The target is the gluconate-specific IIA component of a PTS system from Anaerostipes.

Target sequence: MTEFMLLTHGDWGTSLLESARMIVGNIHGVHIFPLYPEDALADYTEKIRDVLDKEDGRQILMISDLNGGTTSNVAAVFSRTYENVSAVCGLGMEMMIAASELREELEGKELAKAVLSWTAEKNRDLECD

Starting nanobody, numbered sequentially along the chain: DVQLVESGGGLVQAGGSLRLSCAASGFTSGYNYMYWGRQAPGKGREWVSGIIEILRSSAYASSVKGRFTISRDNAKNTLYLQMNNLKPEDTALYYCAKKGTVNGEPVRYWGQGTQVTVSS

Predicted starting complex, target first:
């Protein structure tokens, strides 16, 4: 089953995961990589690589928080370098929930595409209620 | 007692339409993810479409996007799959599945399936 790596600016991925668990039940196989202003890119990348080496070729979906940001650039590099890594950006509650559900049936590029499809156009004006 | 019962399968000519239903019963309140899968003879299971109620969101496999529509009637606790422009490749046993939680752990339930056969 595909494992998740959450790449975020700051440590909010931990709180997000806890909140998602309150809705969908326990979510296993999630690794969290906060990026702080003082981090060197090489050091951040090394931390991620250390965990990847322990996964021993398991499928990985990296989920970053900000398109065009450092977390997304790092995820994109890993996805181009490792055959077992796919990457998407736009981490949030809806993406975390969708990913946790879909990984039991899908993996790799198909999982990434399905996750993006589920979360498309989810930001909406609540006035219409 | 949790039950999922599919119906609406049958024989149809290519280009035709069918509507599948999945009646769910015996579920308690809480998280609801429901989906359709299919299995053709001699092939593995294929995920077709799913819907997460709390997100009010659905997704489709690329092979069926634009032709199939998943929907749910919450009052009847029934999941639907509208299948249009059917192709011989869509021939399969179609089954419905539901995920929930028991004591904080994910649990999956399966129906027996309904056969769809698309003739050329």
């Amino acid at each position: 089953m595909t494992e998740f790596m959450l790449l975020t600016h700051g440590d909010w991925g931990t709180s997000l995961l806890e909140s998602a668990r309150m809705i969908v039940g326990n979510i296993h196989g999630v690794h969290i990589f906060p990026l702080y202003p003082e981090d060197a890119l090489a050091d951040y990348t090394e931390k991620i690589r250390d965990v990847l080496d322990k996964e021993d070729g398991r499928q990985i979906l990296m989920i970053s928080d900000l398109n065009g940001g450092t977390t997304s650039n790092v995820a994109a590099v890993f996805s181009r370098t490792y055959e077992n890594v796919s990457a998407v950006c736009g981490l949030g509650m809806e993406m975390m929930i969708a990913a946790s559900e879909l990984r039991e049936e899908l993996e790799g590029k198909e999982l990434a595409k399905a996750v993006l499809s589920w979360t498309a156009e989810k930001n909406r004006d609540l006035e219409c209620d | 007692d949790v039950q999922l019962v599919e119906s609406g399968g049958g024989l149809v000519q290519a280009g035709g339409s069918l509507r599948l239903s999945c009646a769910a019963s015996g579920f308690t309140s809480g998280y609801n993810y429901m989906y359709w899968g299919r299995q053709a003879p001699g092939k593995g299971r294929e995920w077709v479409s799913g819907i997460i109620e709390i997100l009010r969101s659905s997704a489709y496999a690329s092979s069926v996007k634009g032709r199939f529509t998943i929907s749910r009637d919450n009052a009847k606790n029934t999941l639907y799959l509208q299948m249009n422009n059917l192709k011989p490749e869509d021939t399969a046993l179609y089954y419905c599945a539901k995920k929930g939680t028991v004591n904080g752990e994910p649990v999956r339930y399966w129906g027996q399936g309904t056969q769809v056969t698309v003739s050329s």

All structures and binding effects here are computed, and only experiments could confirm them.

## Trial 1: CDR3 position 105

Binder E105 hydrogen-bonds to target H28. What does E to T at position 105 do?

Prediction: Predicted affinity falls, and the starting design remains the incumbent, the best so far. No reliable pose emerges, but threonine may be too short to reach H28.

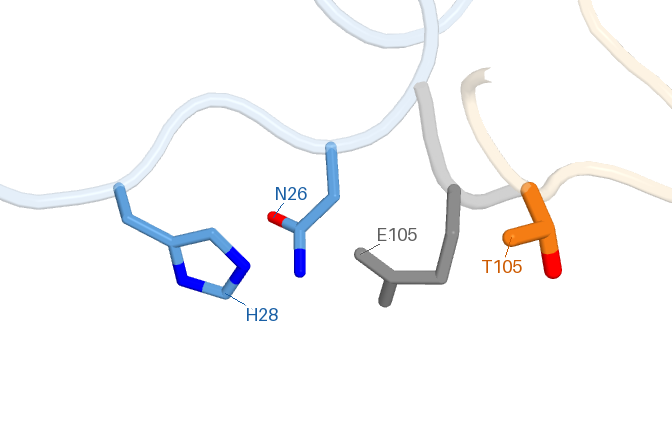
E to T at position 105 near target N26 and H28, with the old side chain gray, the new one orange and target residues blue. These views use one predicted model apiece and draw its polar contacts as dashes; the text counts only contacts that most of the models share.

## Trial 2: CDR2 position 58

Binder S58 grazes target W118. How does S to T at position 58 fare?

Prediction: Predicted affinity decreases, so serine stays. The variant's placement is uncertain, and serine's faint contact does not explain the loss.

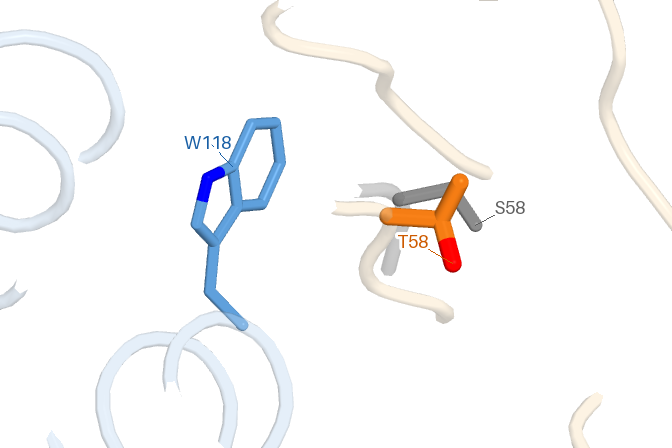
S to T at position 58, beside target W118.

## Trial 3: CDR3 position 101

Binder T101 lightly brushes target V24 and G25. What follows from T to V at position 101?

Prediction: Predicted affinity is essentially unchanged, and the incumbent stands. Valine, with a methyl replacing the hydroxyl, packs against target G25. Binder P106 gains packing with target N26, while binder S57 loses its packing with target K122, so the changes may cancel.

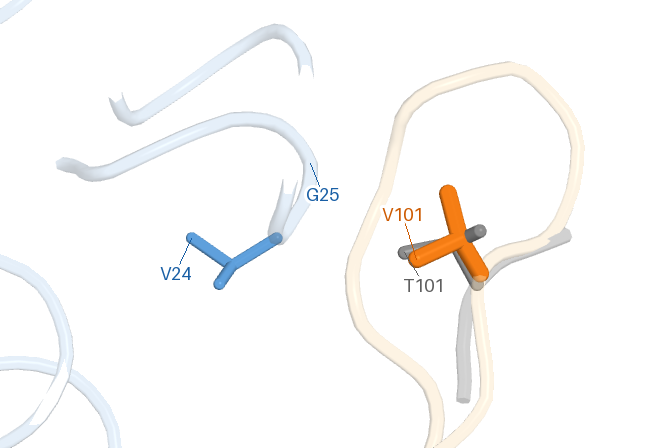
T to V at position 101, with target V24 and G25.

## Trial 4: CDR2 position 56

Binder R56 has no consistent target contact. Does reversing its charge, R to D at position 56, matter?

Prediction: Predicted affinity falls, and arginine is kept. The variant has no dependable pose, and the contacts offer no explanation.

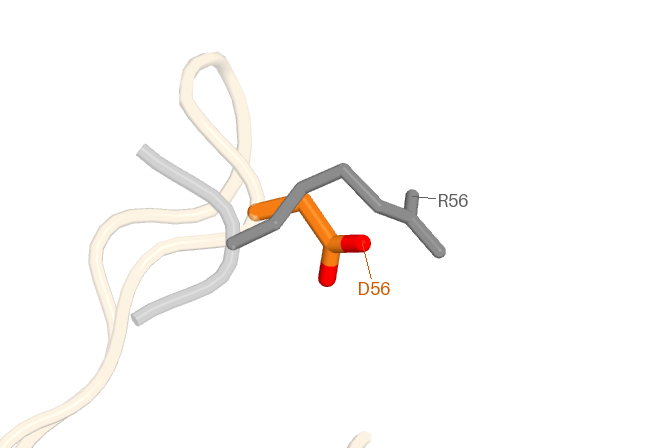
R to D at position 56, with no target residue near enough to draw.

## Trial 5: CDR3 position 105

Binder E105 reaches target H28 through a hydrogen bond. What about E to A at position 105?

Prediction: Predicted affinity falls sharply, and the mutation is dropped. The binding geometry is unresolved. Alanine has no polar side-chain group, which may be why it costs more than threonine.

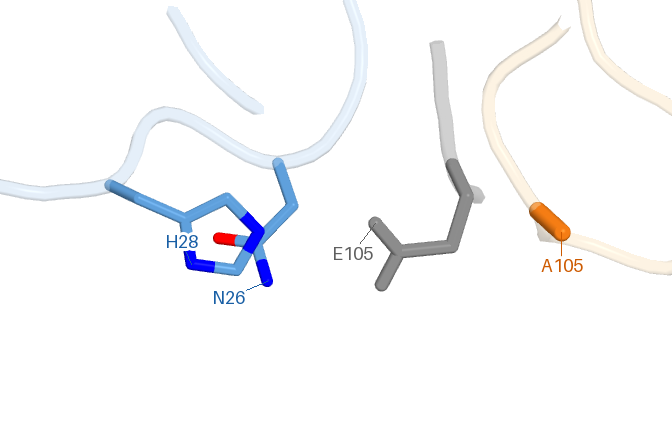
E to A at position 105, overlaid on the earlier design's pose, with target N26 and H28.

## Trial 6: CDR3 position 99

Binder K99 lies against target E101 and E104, forming salt bridges with both. What is the effect of K to S at position 99?

Prediction: A large decrease in predicted affinity leaves lysine in place. The complex cannot be modelled with confidence, but short, neutral serine presumably forfeits the salt bridges.

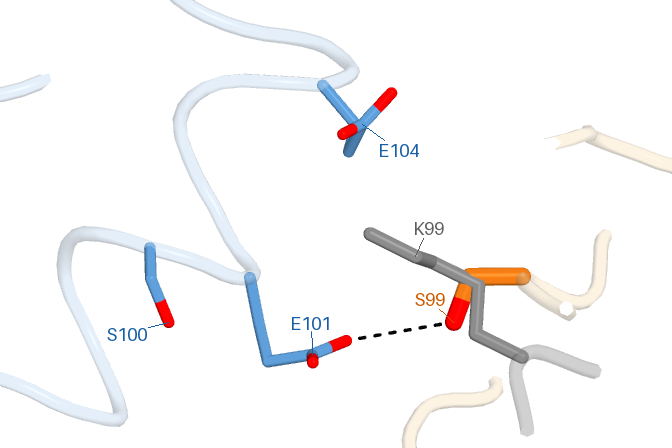
K to S at position 99, with target S100, E101 and E104.

## Trial 7: CDR1 position 31

Binder Y31 packs against target I23, V24 and E101 and hydrogen-bonds to E101. What happens with Y to F at position 31?

Prediction: Predicted affinity falls steeply, so the incumbent holds. The new contacts are uncertain. Phenylalanine lacks only the hydroxyl, which suggests that this polar group matters.

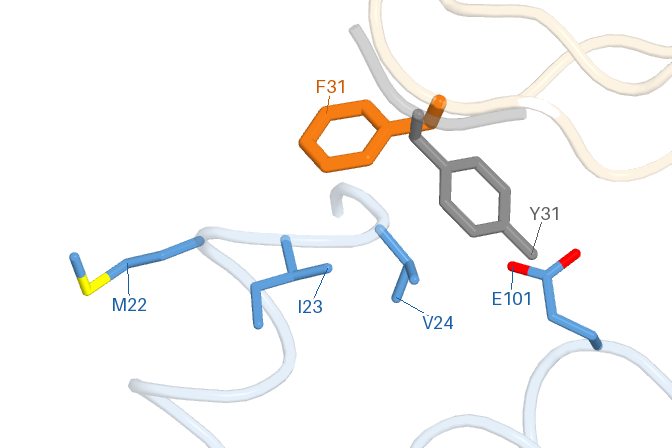
Y to F at position 31, with target M22, I23, V24 and E101.

## Trial 8: CDR2 position 51

Binder I51 makes only glancing contact with target W118. What does I to H at position 51 bring?

Prediction: Predicted affinity decreases, and isoleucine stays. No clear pose shows why, though a polar ring might disturb the nanobody's own packing.

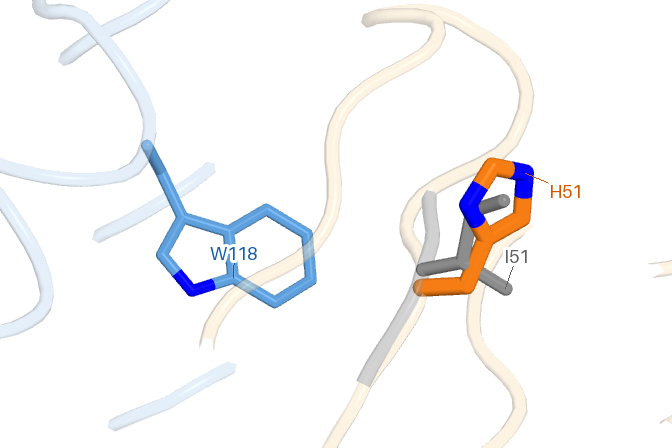
I to H at position 51, near target W118.

## Trial 9: CDR1 position 31

Binder Y31 rests on target I23, V24 and E101, with a hydrogen bond to the last. How does Y to N at position 31 compare with the incumbent?

Prediction: Predicted affinity falls, though less than with phenylalanine, and tyrosine is retained. The pose is unsettled. Asparagine may preserve some hydrogen bonding while lacking the ring's reach and packing surface.

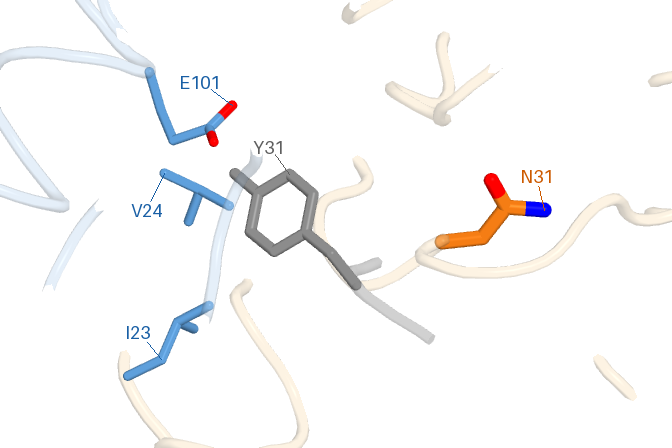
Y to N at position 31, with target I23, V24 and E101.

## Trial 10: CDR2 position 58

Binder S58 only just reaches target W118. What comes of S to G at position 58?

Prediction: The incumbent stays, as predicted affinity decreases. Without a trustworthy pose the cause is unclear. Since both larger and smaller residues lose ground, serine may suit the local backbone shape.

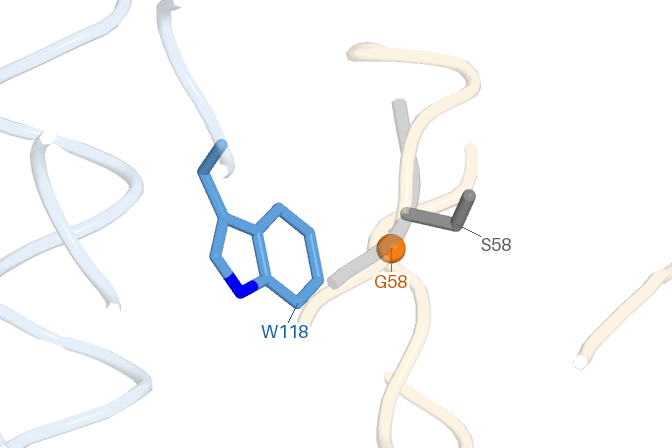
S to G at position 58, beside target W118.

## Trial 11: CDR2 position 52

Binder I52 nestles against target I97, E101 and W118. What results from I to F at position 52?

Prediction: Predicted affinity falls, and the mutation is set aside. The variant cannot be placed reliably. Both residues are hydrophobic, so the ring's size or shape is the likely problem.

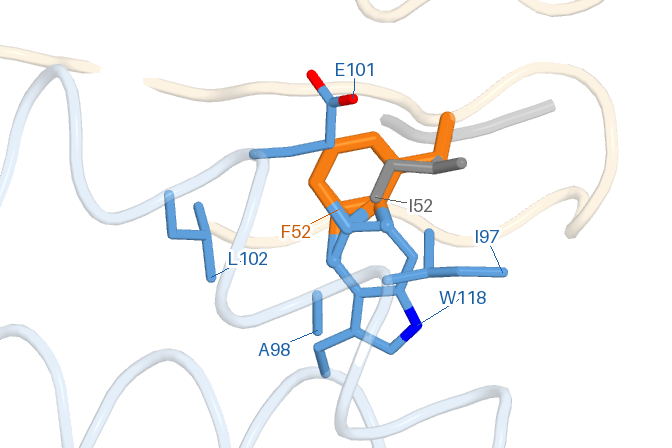
I to F at position 52, among target I97, A98, E101, L102 and W118.

## Trial 12: CDR2 position 57

Binder S57 packs against target W118 and K122, hydrogen-bonding to K122 and the W118 backbone. What does S to Y at position 57 do?

Prediction: Predicted affinity decreases greatly, so serine remains. No convincing arrangement is found. Tyrosine's hydroxyl probably sits too far out to reproduce serine's close hydrogen bonds.

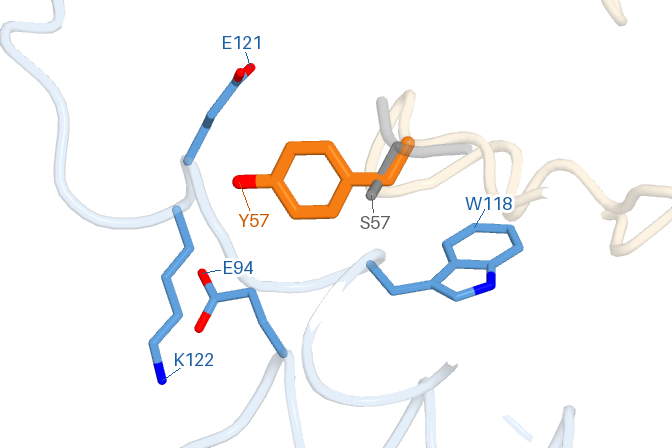
S to Y at position 57, with target E94, W118, E121 and K122.

## Trial 13: CDR3 position 99

Binder K99 forms salt bridges with target E101 and E104. How does K to N at position 99 turn out?

Prediction: There is a large fall in predicted affinity, and lysine is kept. The new contacts are undetermined. As with serine, polarity alone seems a poor substitute for a long, positively charged side chain.

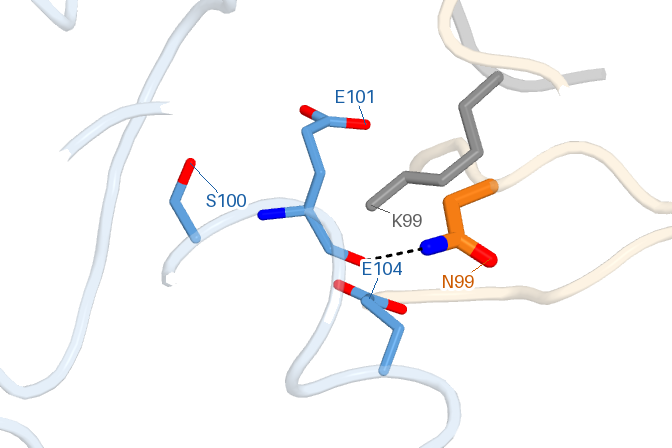
K to N at position 99, with target S100, E101 and E104.

## Trial 14: CDR2 position 59

Binder A59 sits against target W118. What is the effect of A to G at position 59?

Prediction: Predicted affinity rises, and this variant becomes the incumbent. G59 only skims W118. Binder L55 gains packing with target A98, while binder W47 and S57 lose packing with target L102 and K122, respectively. Removing the methyl may let CDR2 settle differently, though the contacts alone do not explain the gain.

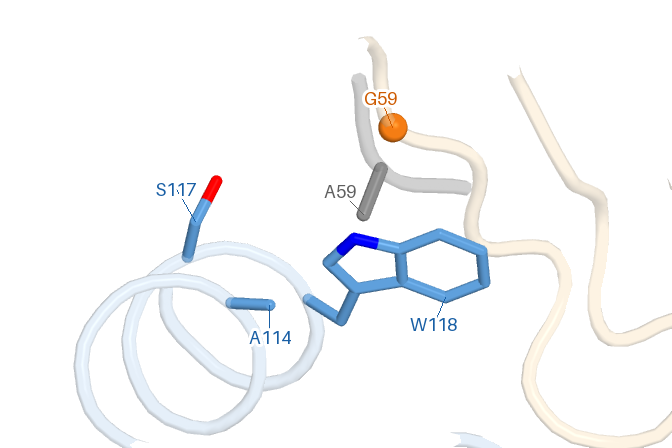
A to G at position 59, with target A114, S117 and W118.

## Trial 15: CDR2 position 57

In the incumbent carrying G59, binder S57 lies against target W118 and hydrogen-bonds to its backbone and to target K122. What follows from S to F at position 57?

Prediction: Predicted affinity decreases, and the incumbent is unchanged. F57 packs against target E94, W118, T119 and K122. Binder Y31 gains packing with target I23, and binder L55 loses it with target A98. The ring's broader contact apparently fails to repay the lost hydrogen bonds.

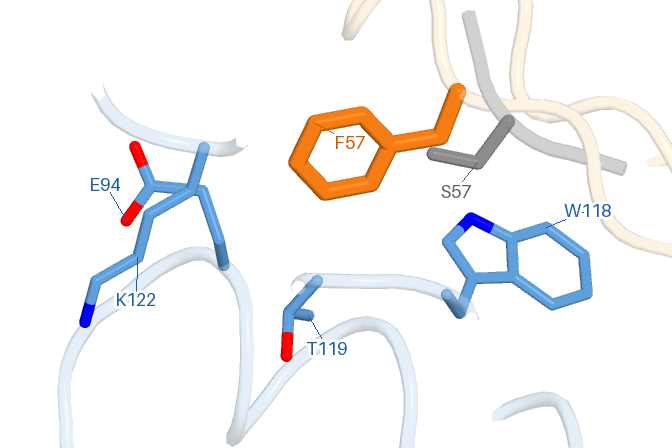
S to F at position 57, with target E94, W118, T119 and K122.

## Trial 16: CDR1 position 35

Binder Y35 rests against target E105 and hydrogen-bonds to it. What happens with Y to T at position 35?

Prediction: Predicted affinity increases greatly, making this the incumbent. T35 scarcely reaches target E105, which binder Y33 now packs against. Binder I54 gains packing with target I97, and binder K99 with target E104. The smaller side chain plausibly lets its neighbours sit closer to the target's helical surface.

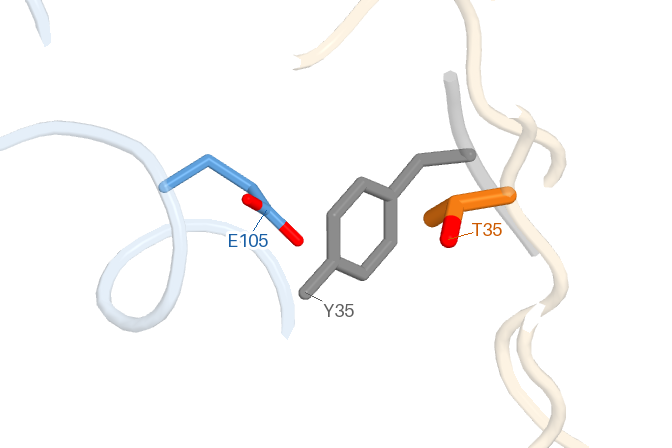
Y to T at position 35, beside target E105.

## What the target wants

The best design overall combines A to G at position 59 with Y to T at position 35. Its predicted affinity is far above that of the start, and its interface is modelled with moderate confidence.

Final sequence: DVQLVESGGGLVQAGGSLRLSCAASGFTSGYNYMTWGRQAPGKGREWVSGIIEILRSSGYASSVKGRFTISRDNAKNTLYLQMNNLKPEDTALYYCAKKGTVNGEPVRYWGQGTQVTVSS

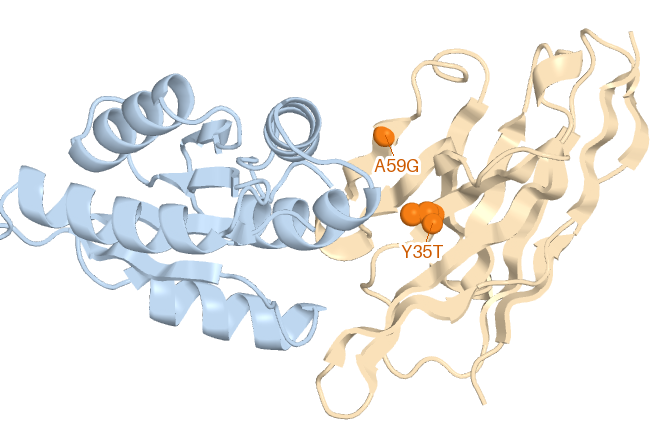
The final complex, with the target pale blue, the binder pale orange and the side chains that differ from the start as orange spheres.

The predictions favor long, positively charged side chains facing the target's acidic patch. Binder K99 pairs with target E101 and E104, and binder R108, never varied, pairs with target E104 and E105. At the target loop containing N26 and H28, they favor glutamate at binder position 105, which hydrogen-bonds to both in the final model. The neighbouring binder G104 adds a backbone hydrogen bond to N26.

Around target I97, A98 and W118, the modelled packing comes largely from the aliphatic binder residues I52, I54 and L55, with aromatic binder Y33 and W47 also meeting W118. Of these, only position 52 is tested, where isoleucine is preferred to phenylalanine. Binder position 57 favors a small, hydrogen-bonding serine over a ring. Tyrosine is preferred at binder position 31, although it is not among the final model's main contacts.

The predictions also favor smaller residues at binder positions 35 and 59, threonine and glycine, even at the cost of direct contacts. They argue against neutralizing binder K99, shortening binder E105, removing the hydroxyl of binder Y31, or assuming that binder I51, R56 and S58 are free to change because they have little contact with the target.